The starting design was a 115-residue nanobody, modelled against a glutaredoxin domain-containing protein from Sorghum bicolor.

Target sequence: MDRMAKLASERAVVVFTASNCSMGDVVASLLNSLGVNAAVHDLDRDPRGQEMERELASRLGAGAGGRGSPAVPAVFVGGHLVGGTSRVMALHLAGELVPMLKSAGALWL

Starting nanobody: QVQLQESGGGLVQPGGSLRLSCAASGSTDSIEFMGWYRQPPGKQREWVATIAFGVLEIYADSVKGRFAISRDNAKNTVYLQMNDLKPEDTAVYYCNADEGYHESWGQGTQVTVSS

This is the structural model for those sequences.
Amino acid sequence: MDRMAKLASERAVVVFTASNCSMGDVVASLLNSLGVNAAVHDLDRDPRGQEMERELASRLGAGAGGRGSPAVPAVFVGGHLVGGTSRVMALHLAGELVPMLKSAGALWL
Amino acid sequence: QVQLQESGGGLVQPGGSLRLSCAASGSTDSIEFMGWYRQPPGKQREWVATIAFGVLEIYADSVKGRFAISRDNAKNTVYLQMNDLKPEDTAVYYCNADEGYHESWGQGTQVTVSS
């Protein structure tokens, strides 16, 4: 339970991903382009990765789509789950992602 | 299910241009992201560019300023305009479509940049 919360609080922005997660690279690159160097945690390399994957899938509401919803990438800002790829990109398009990152102290300026 | 068909690859000299196309068919209404990846000879596949929600363009640093991704909403087709091509751009280019729950890949199109 608390391992994910500890990892998610490790830095202002934490991205949980997997080795073969194509969208993990895209999300990390977006954040980097905004000036954020997120901590990236690969669930495939964590001994409790399957447990965390199930918890992330539950919190993201993965069953709502009905078909193997991805638990990753999952983005935490200020220790709080923001969402997966779709949510993060939608926030950015709406102009809401950068203010959120600033409020969490993830952006230097 | 989504099917992707790439086209437009070929042999080009350094400094040249190519335009890749990726036509999506099938159950395309749920596609949120379309993008391009490439696999250079003897190397792992790497991300090139993505267009999110048909409008938000994101590029790998190695191609910024030289490549442009775009979408024709009427045809469910994504393009990659590649300008100022260099030998290191030589690769098989793959189209990818992501529906949030499932991703689909094309078969790839070869781009060779050589004198």
């Amino acid at each position: 339970m608390d391992r994910m919360a500890k990892l998610a609080s490790e830095r202002a922005v934490v991205v949980f991903t997997a080795s073969n997660c194509s969208m993990g690279d895209v999300v990390a690159s977006l954040l980097n382009s905004l000036g954020v160097n997120a901590a990236v945690h690969d669930l495939d390399r964590d001994p409790r990765g399957q447990e965390m994957e199930r918890e992330l899938a539950s919190r993201l509401g993965a069953g709502a789509g009905g078909r193997g919803s991805p638990a990753v990438p999952a983005v935490f800002v200020g220790g709080h789950l923001v969402g997966g790829t779709s949510r993060v990109m939608a926030l950015h398009l709406a102009g809401e992602l950068v203010p959120m990152l600033k409020s969490a102290g993830a952006l230097w300026l | 299910q989504v099917q992707l068909q790439e086209s437009g690859g070929g042999l080009v000299q350094p400094g040249g241009s190519l335009r890749l196309s990726c036509a999506a068919s099938g159950s395309t209404d749920s596609i949120e992201f379309m993008g391009w990846y490439r696999q250079p000879p003897g190397k792992q596949r790497e991300w090139v560019a993505t267009i999110a929600f048909g409008v938000l363009e994101i590029y790998a640093d190695s191609v910024k300023g030289r490549f442009a991704i775009s979408r024709d909403n009427a045809k469910n087709t994504v393009y990659l305009q590649m300008n100022d091509l260099k030998p290191e751009d030589t690769a098989v280019y793959y189209c990818n479509a992501d529906e949030g729950y499932h991703e689909s890949w094309g078969q790839g199109t070869q781009v060779t940049v050589s004198s």

Residues are numbered sequentially along each chain, not by an antibody scheme. All structures and binding effects described here were computed, and none was measured.

The nanobody sat across a largely helical surface. In CDR1, Glu32 hydrogen-bonded to the target's Ser86, and Phe33 rested against Met23, Thr85, Ser86 and Met89. In CDR2, Phe53 covered the target's Ser86, Met89 and Ala90, while Val55, Leu56 and Ile58 met Leu93, His92 and Met89, respectively. From the framework, Tyr37 touched the target's Ser22 and Trp47 lay over Val26 and Ser29. In CDR3, Asp98 contacted the target's Met23 and Tyr101 reached Ser69 in a loop. Each design was made from the best one so far, called the parent, and compared with it.

The first design combined T50S, D98V and Y101F, and its complex with the target was predicted to form far less readily. In the parent, Thr50 had grazed the target's Val26, Asp98 had met Met23, and Tyr101 had met Ser69. The variant could not be placed reliably on the target, so its contacts were unknown and the loss could not be assigned to one substitution.

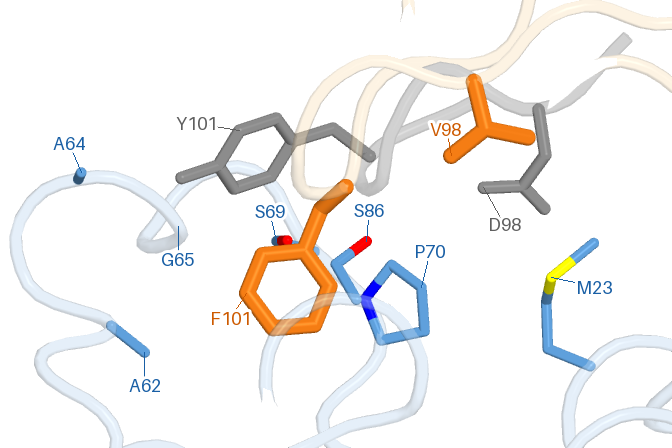
Y101F and D98V near the target's Met23, Ser69 and Pro70, with old side chains in gray, new ones in orange and target residues in blue. Each close-up shows one of several predicted models, with close polar atoms joined by dashes; the text counts only contacts that most of the models share.

Given L56E and I58K, the nanobody was expected to bind much worse. Leu56 and Ile58 had supplied nonpolar contact with the target's His92 and Met89. No dependable binding geometry emerged, but a plausible reading was that charged groups paid too much for shedding water against this surface.

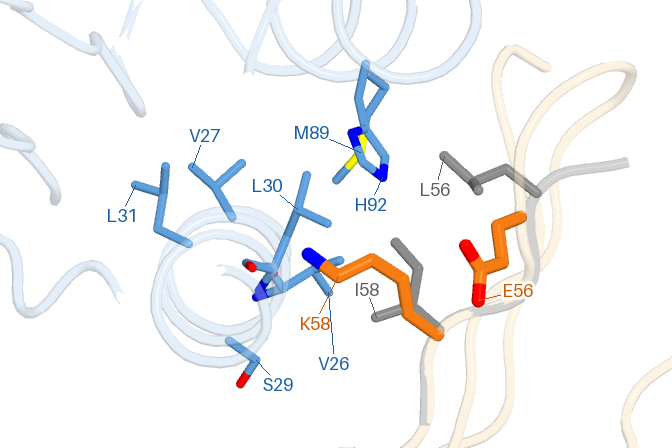
I58K and L56E, laid onto the parent's pose, near the target's Leu30, Met89 and His92.

Together, T50S, D98Y and Y101F rendered the binder less sticky toward the target in the prediction. The same contacts with the target's Val26, Met23 and Ser69 were at stake as in the first design, and the pose was again uncertain. The two designs differed only at position 98, so the smaller loss suggested that tyrosine was tolerated better than valine in this background.

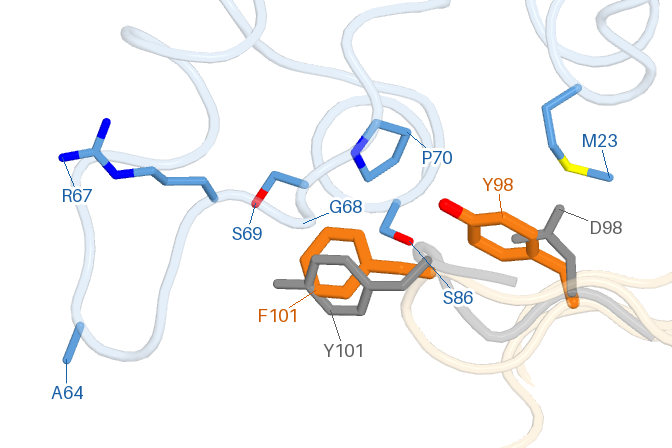
Y101F and D98Y near the target's Met23, Arg67 and Ser69.

For F53G with Y101R, the computed verdict was detrimental. Glycine removed the ring that had covered the target's Ser86, Met89 and Ala90, while arginine brought a positive charge to the binder position beside Ser69. Either could have hurt, and no trustworthy pose was available to show what had happened.

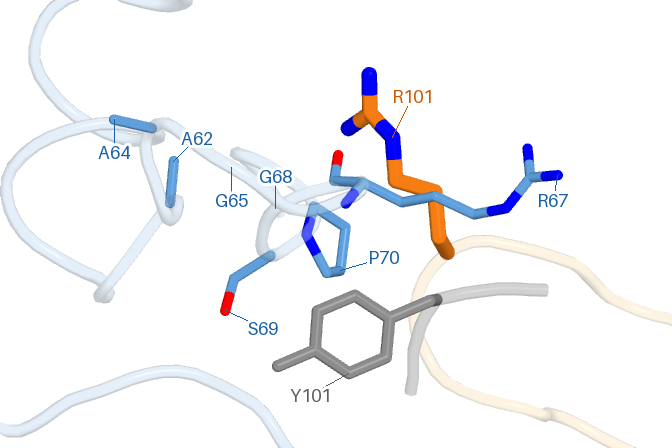
Y101R beside the target's Arg67, Gly68, Ser69 and Pro70.

Against the parent, the F33H variant lost heavily on predicted affinity. Phe33 had nestled among the target's Met23, Thr85, Ser86 and Met89, and with histidine the binder found no convincing placement. This substitution stood alone, so the loss belonged to it. Histidine is also a flat ring, but smaller and more polar, and it probably suited the flanking methionines poorly.

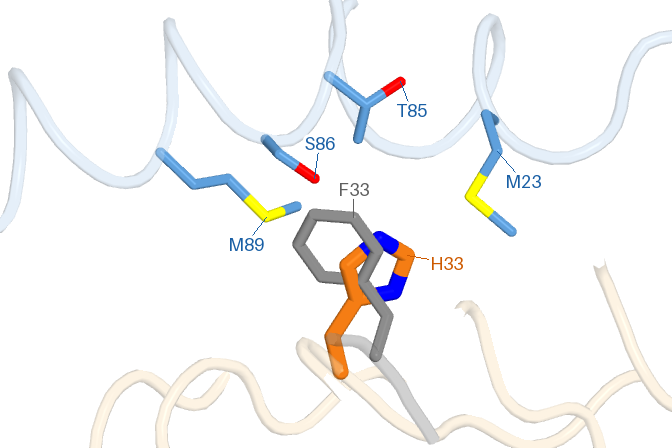
F33H among the target's Met23, Thr85, Ser86 and Met89.

With F53M in place, predicted binding stayed about level. Phe53 had touched the target's Ser86, Met89 and Ala90, whereas methionine kept Ser86 and reached Leu93 instead. A long, flexible, nonpolar chain could apparently stand in for the ring. With no clear gain, the parent was retained.

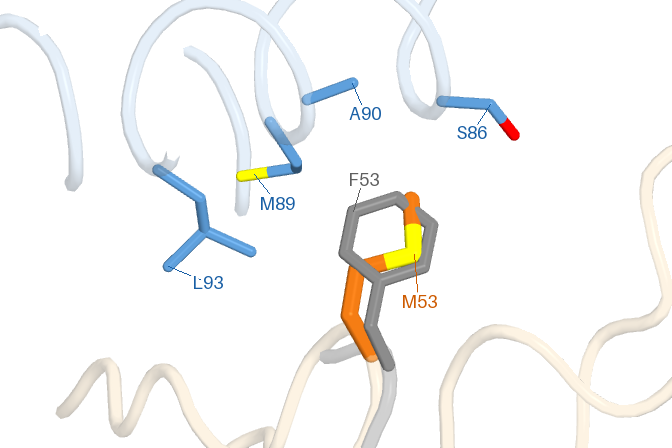
F53M beside the target's Ser86, Met89, Ala90 and Leu93.

When the binder underwent F33L, F53W and Y101N, the complex was predicted to form much less readily. Both phenylalanines bordering the target's Ser86 and Met89 changed size, one shrinking and one growing, and the tyrosine beside Ser69 was replaced too. The arrangement on the target was unresolved. Positions 33 and 53 both stayed hydrophobic, so that property alone did not secure binding in this combination.

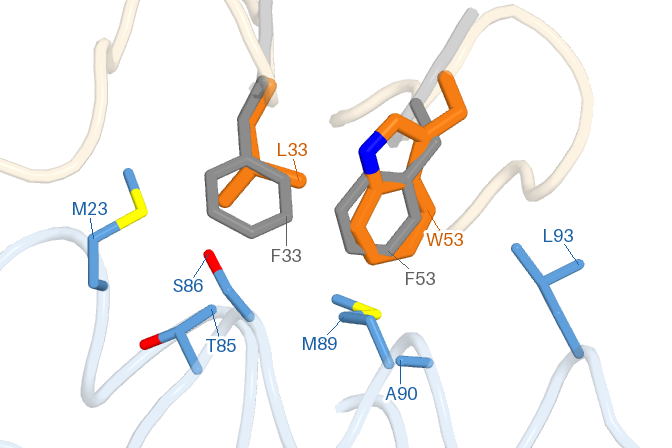
F53W and F33L near the target's Met23, Ser86, Met89 and Leu93.

Given E103D, the nanobody was expected to bind essentially no differently. Glu103 had only brushed the target's Ser22, and the shorter aspartate made no lasting contact. The binder's Tyr37 gained a hydrogen bond to Ser22, but this brought no clear advantage, and the parent stayed.

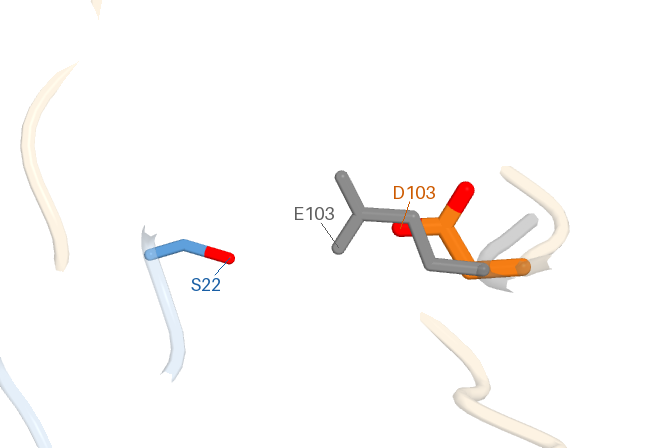
E103D near the target's Ser22.

The pair E32H and F33H rendered the modelled binder far less sticky. It replaced both the glutamate that hydrogen-bonded to the target's Ser86 and the ring between Met23 and Met89, leaving the pose in doubt. F33H alone had already caused a large loss, so little could be learned about position 32, except that histidine there offered no rescue.

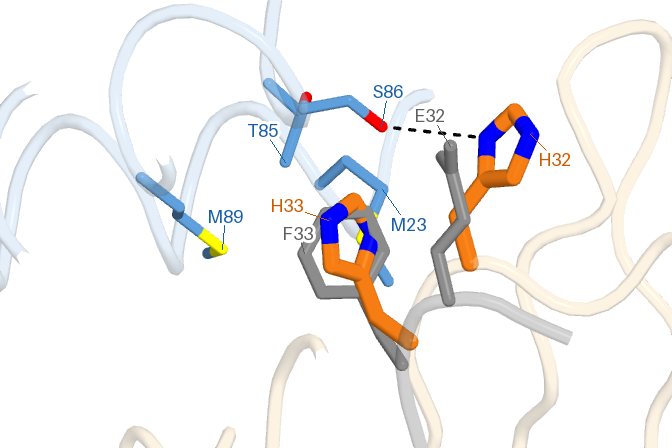
F33H and E32H near the target's Met23, Thr85, Ser86 and Met89.

The computed verdict on F53I was detrimental. The parent's contacts with the target's Ser86, Met89 and Ala90 gave way to an uncertain placement. Since methionine had been tolerated, the trouble was more likely shape than loss of aromaticity. Isoleucine is shorter and branches close to the backbone, which may have kept it from lying along the helix.

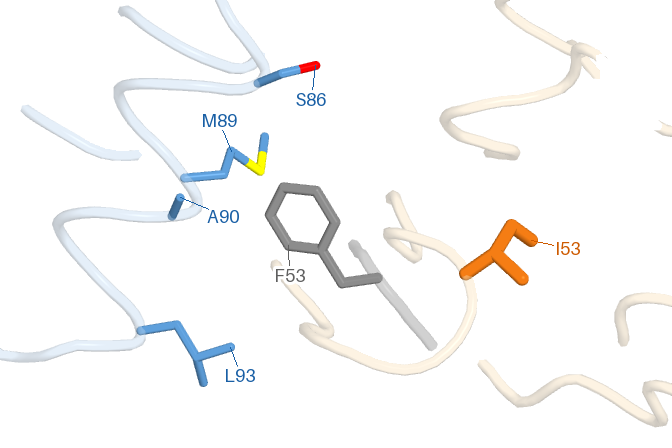
F53I beside the target's Ser86, Met89, Ala90 and Leu93.

The variant carrying A52V, F53L and Y101S lost to the parent by a wide margin on predicted affinity. Ala52 had made no persistent contact, while Phe53 had lain on the helix bearing the target's Met89 and Tyr101 had touched Ser69. With several changes and no credible pose, the contacts could not explain the result.

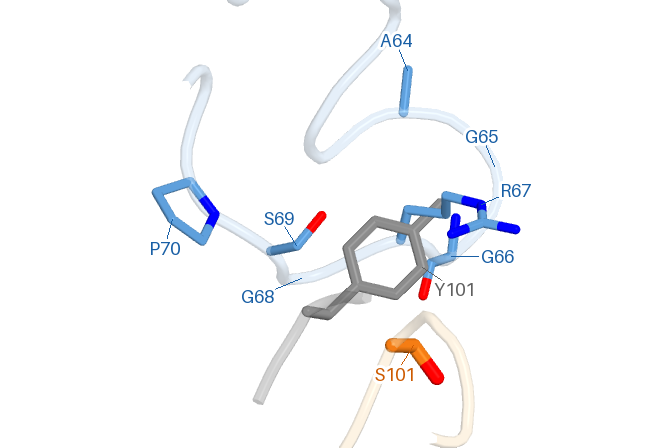
Y101S beside the target's Arg67, Gly68, Ser69 and Pro70.

With D98Q in place, predicted binding rose. Aspartate had only lain against the target's Met23, whereas glutamine kept that contact and added a hydrogen bond to Ser22. Its extra length probably brought the amide within reach of the serine, and a neutral group may have been easier to seat beside methionine. The earlier valine and tyrosine had lacked such an amide, though neither had been tried alone. This design became the parent.

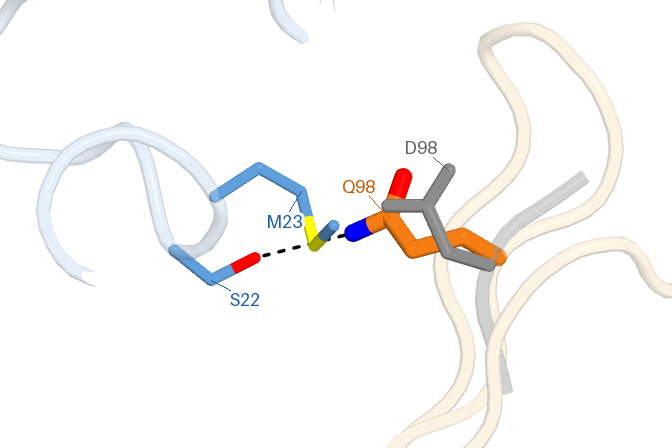
D98Q beside the target's Ser22 and Met23.

When this parent underwent F33R, N96S and E103S, its complex was predicted to form far less readily. Phe33 had occupied the site between the target's Met23 and Met89, Asn96 had lightly touched Ser22, and Glu103 had by now formed a hydrogen bond to that serine. The variant settled into no reliable position. Charge at position 33 was a natural suspect after the histidine result, but the changes near Ser22 could also have contributed.

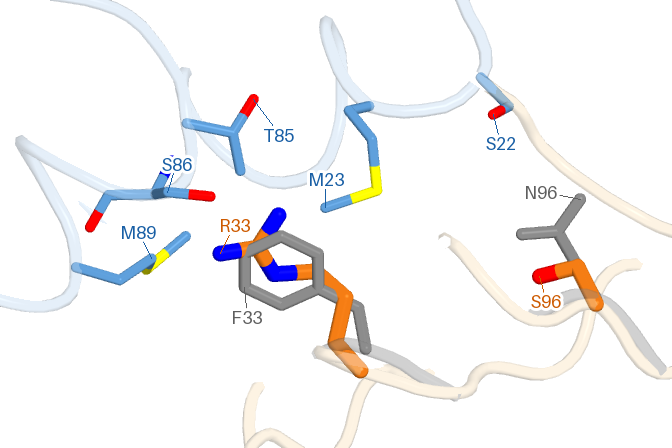
F33R and N96S, laid onto the parent's pose, near the target's Ser22, Met23 and Met89.

Given E99Q and Y101S, the nanobody was expected to bind better. Position 99 made no sustained contact before or after. Tyr101 had leaned on the target's Ser69, whereas Ser101 touched Pro70 and formed a backbone-to-backbone hydrogen bond with Gly68. The smaller side chain may have let the main chains approach each other, although removing the charge at 99 could also have mattered. Y101S had earlier appeared in a losing combination, a reminder that a group's result need not describe each member. Both substitutions were carried into the new parent.

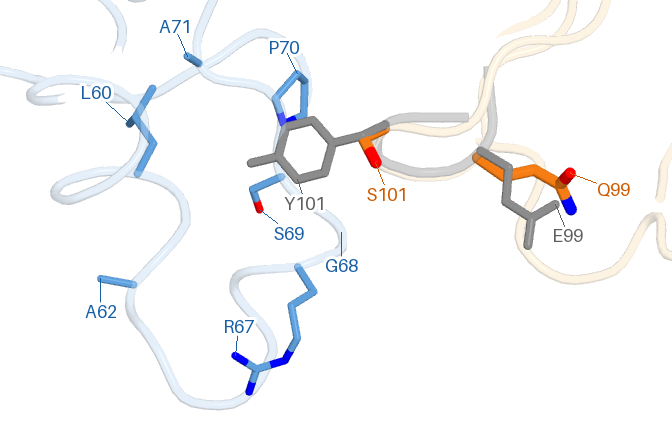
Y101S and E99Q near the target's Arg67, Gly68, Ser69 and Pro70.

F53D rendered the binder much less sticky in the prediction. In this parent, Phe53 had covered the target's Met89, Ala90 and Leu93, and aspartate held on to none of them. The binder's Trp47 also lost contact with Asp25, and its Leu56 with His92. A short, charged side chain apparently could not cover this nonpolar patch, and the disturbance spread beyond it.

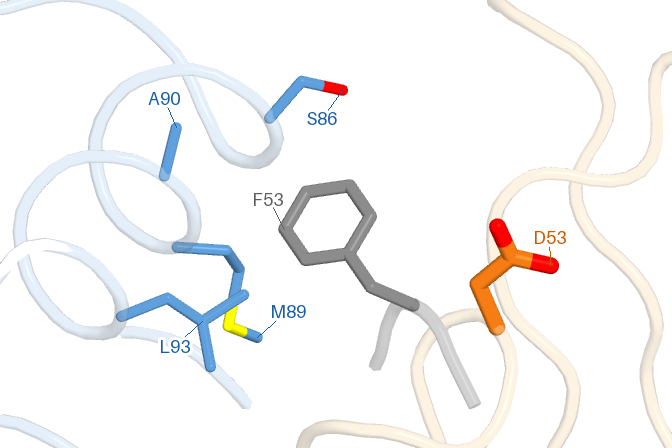
F53D beside the target's Ser86, Met89, Ala90 and Leu93.

For S30D, A52V and H102D together, the computed verdict was beneficial. The binder's Ser30 and His102 had made no regular contact, but both aspartates formed salt bridges with the target's Arg67. Val52 rested against Met89, which alanine had scarcely reached. The binder's Gln99 now lay against Arg67 as well, and Ser101 hydrogen-bonded to that arginine's backbone.

Some contacts were given up: the binder's Val55 left the target's Leu93, Leu56 left His92, and Ser101 left Pro70. Charge pairing and closer nonpolar contact plausibly outweighed these losses, though no substitution could be credited alone. All three were kept.

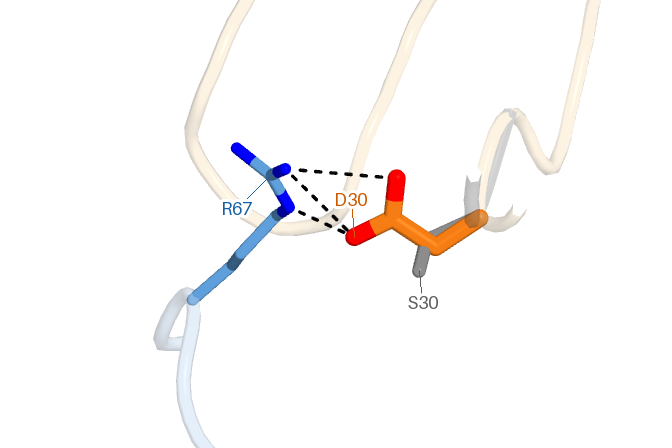
S30D beside the target's Arg67.

That design was the best overall. It carried S30D, A52V, D98Q, E99Q, Y101S and H102D, had a confidently modelled interface, and was predicted to bind far better than the starting nanobody.

Final nanobody: QVQLQESGGGLVQPGGSLRLSCAASGSTDDIEFMGWYRQPPGKQREWVATIVFGVLEIYADSVKGRFAISRDNAKNTVYLQMNDLKPEDTAVYYCNAQQGSDESWGQGTQVTVSS

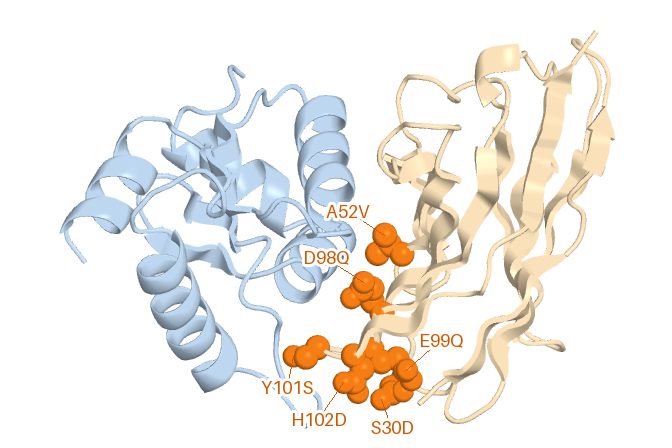
The whole final complex, with the target in pale blue, the binder in pale orange and side chains that differ from the start as orange spheres.

On the target's helices, the predictions favored well-fitted nonpolar side chains. The binder's Phe33 lay against Met23, Thr85 and Ser86, and every design that replaced it fared much worse. Position 53 needed a long or broad hydrophobic group, phenylalanine or methionine, over the helix carrying Ser86 and Leu93. Around these, the binder's Val52 and Ile58 met Met89, Leu56 met Leu93, and Trp47 and Thr50 covered Val26, while Glu32 kept its hydrogen bond to Ser86.

At the target's loops, the predictions favored polar partners. Ser22 took hydrogen bonds from the binder's Gln98, Glu103 and Tyr37, with glutamine at 98 giving the only gain traced to a single substitution. The loop from Arg67 to Ser69 was best served by a small serine at binder position 101 bonding to its backbone, and by aspartates at 30 and 102 pairing with the arginine, though these were supported only in combination. The choices to avoid were histidine and probably other polar residues at 33, aspartate or isoleucine at 53, and charges introduced together at 56 and 58.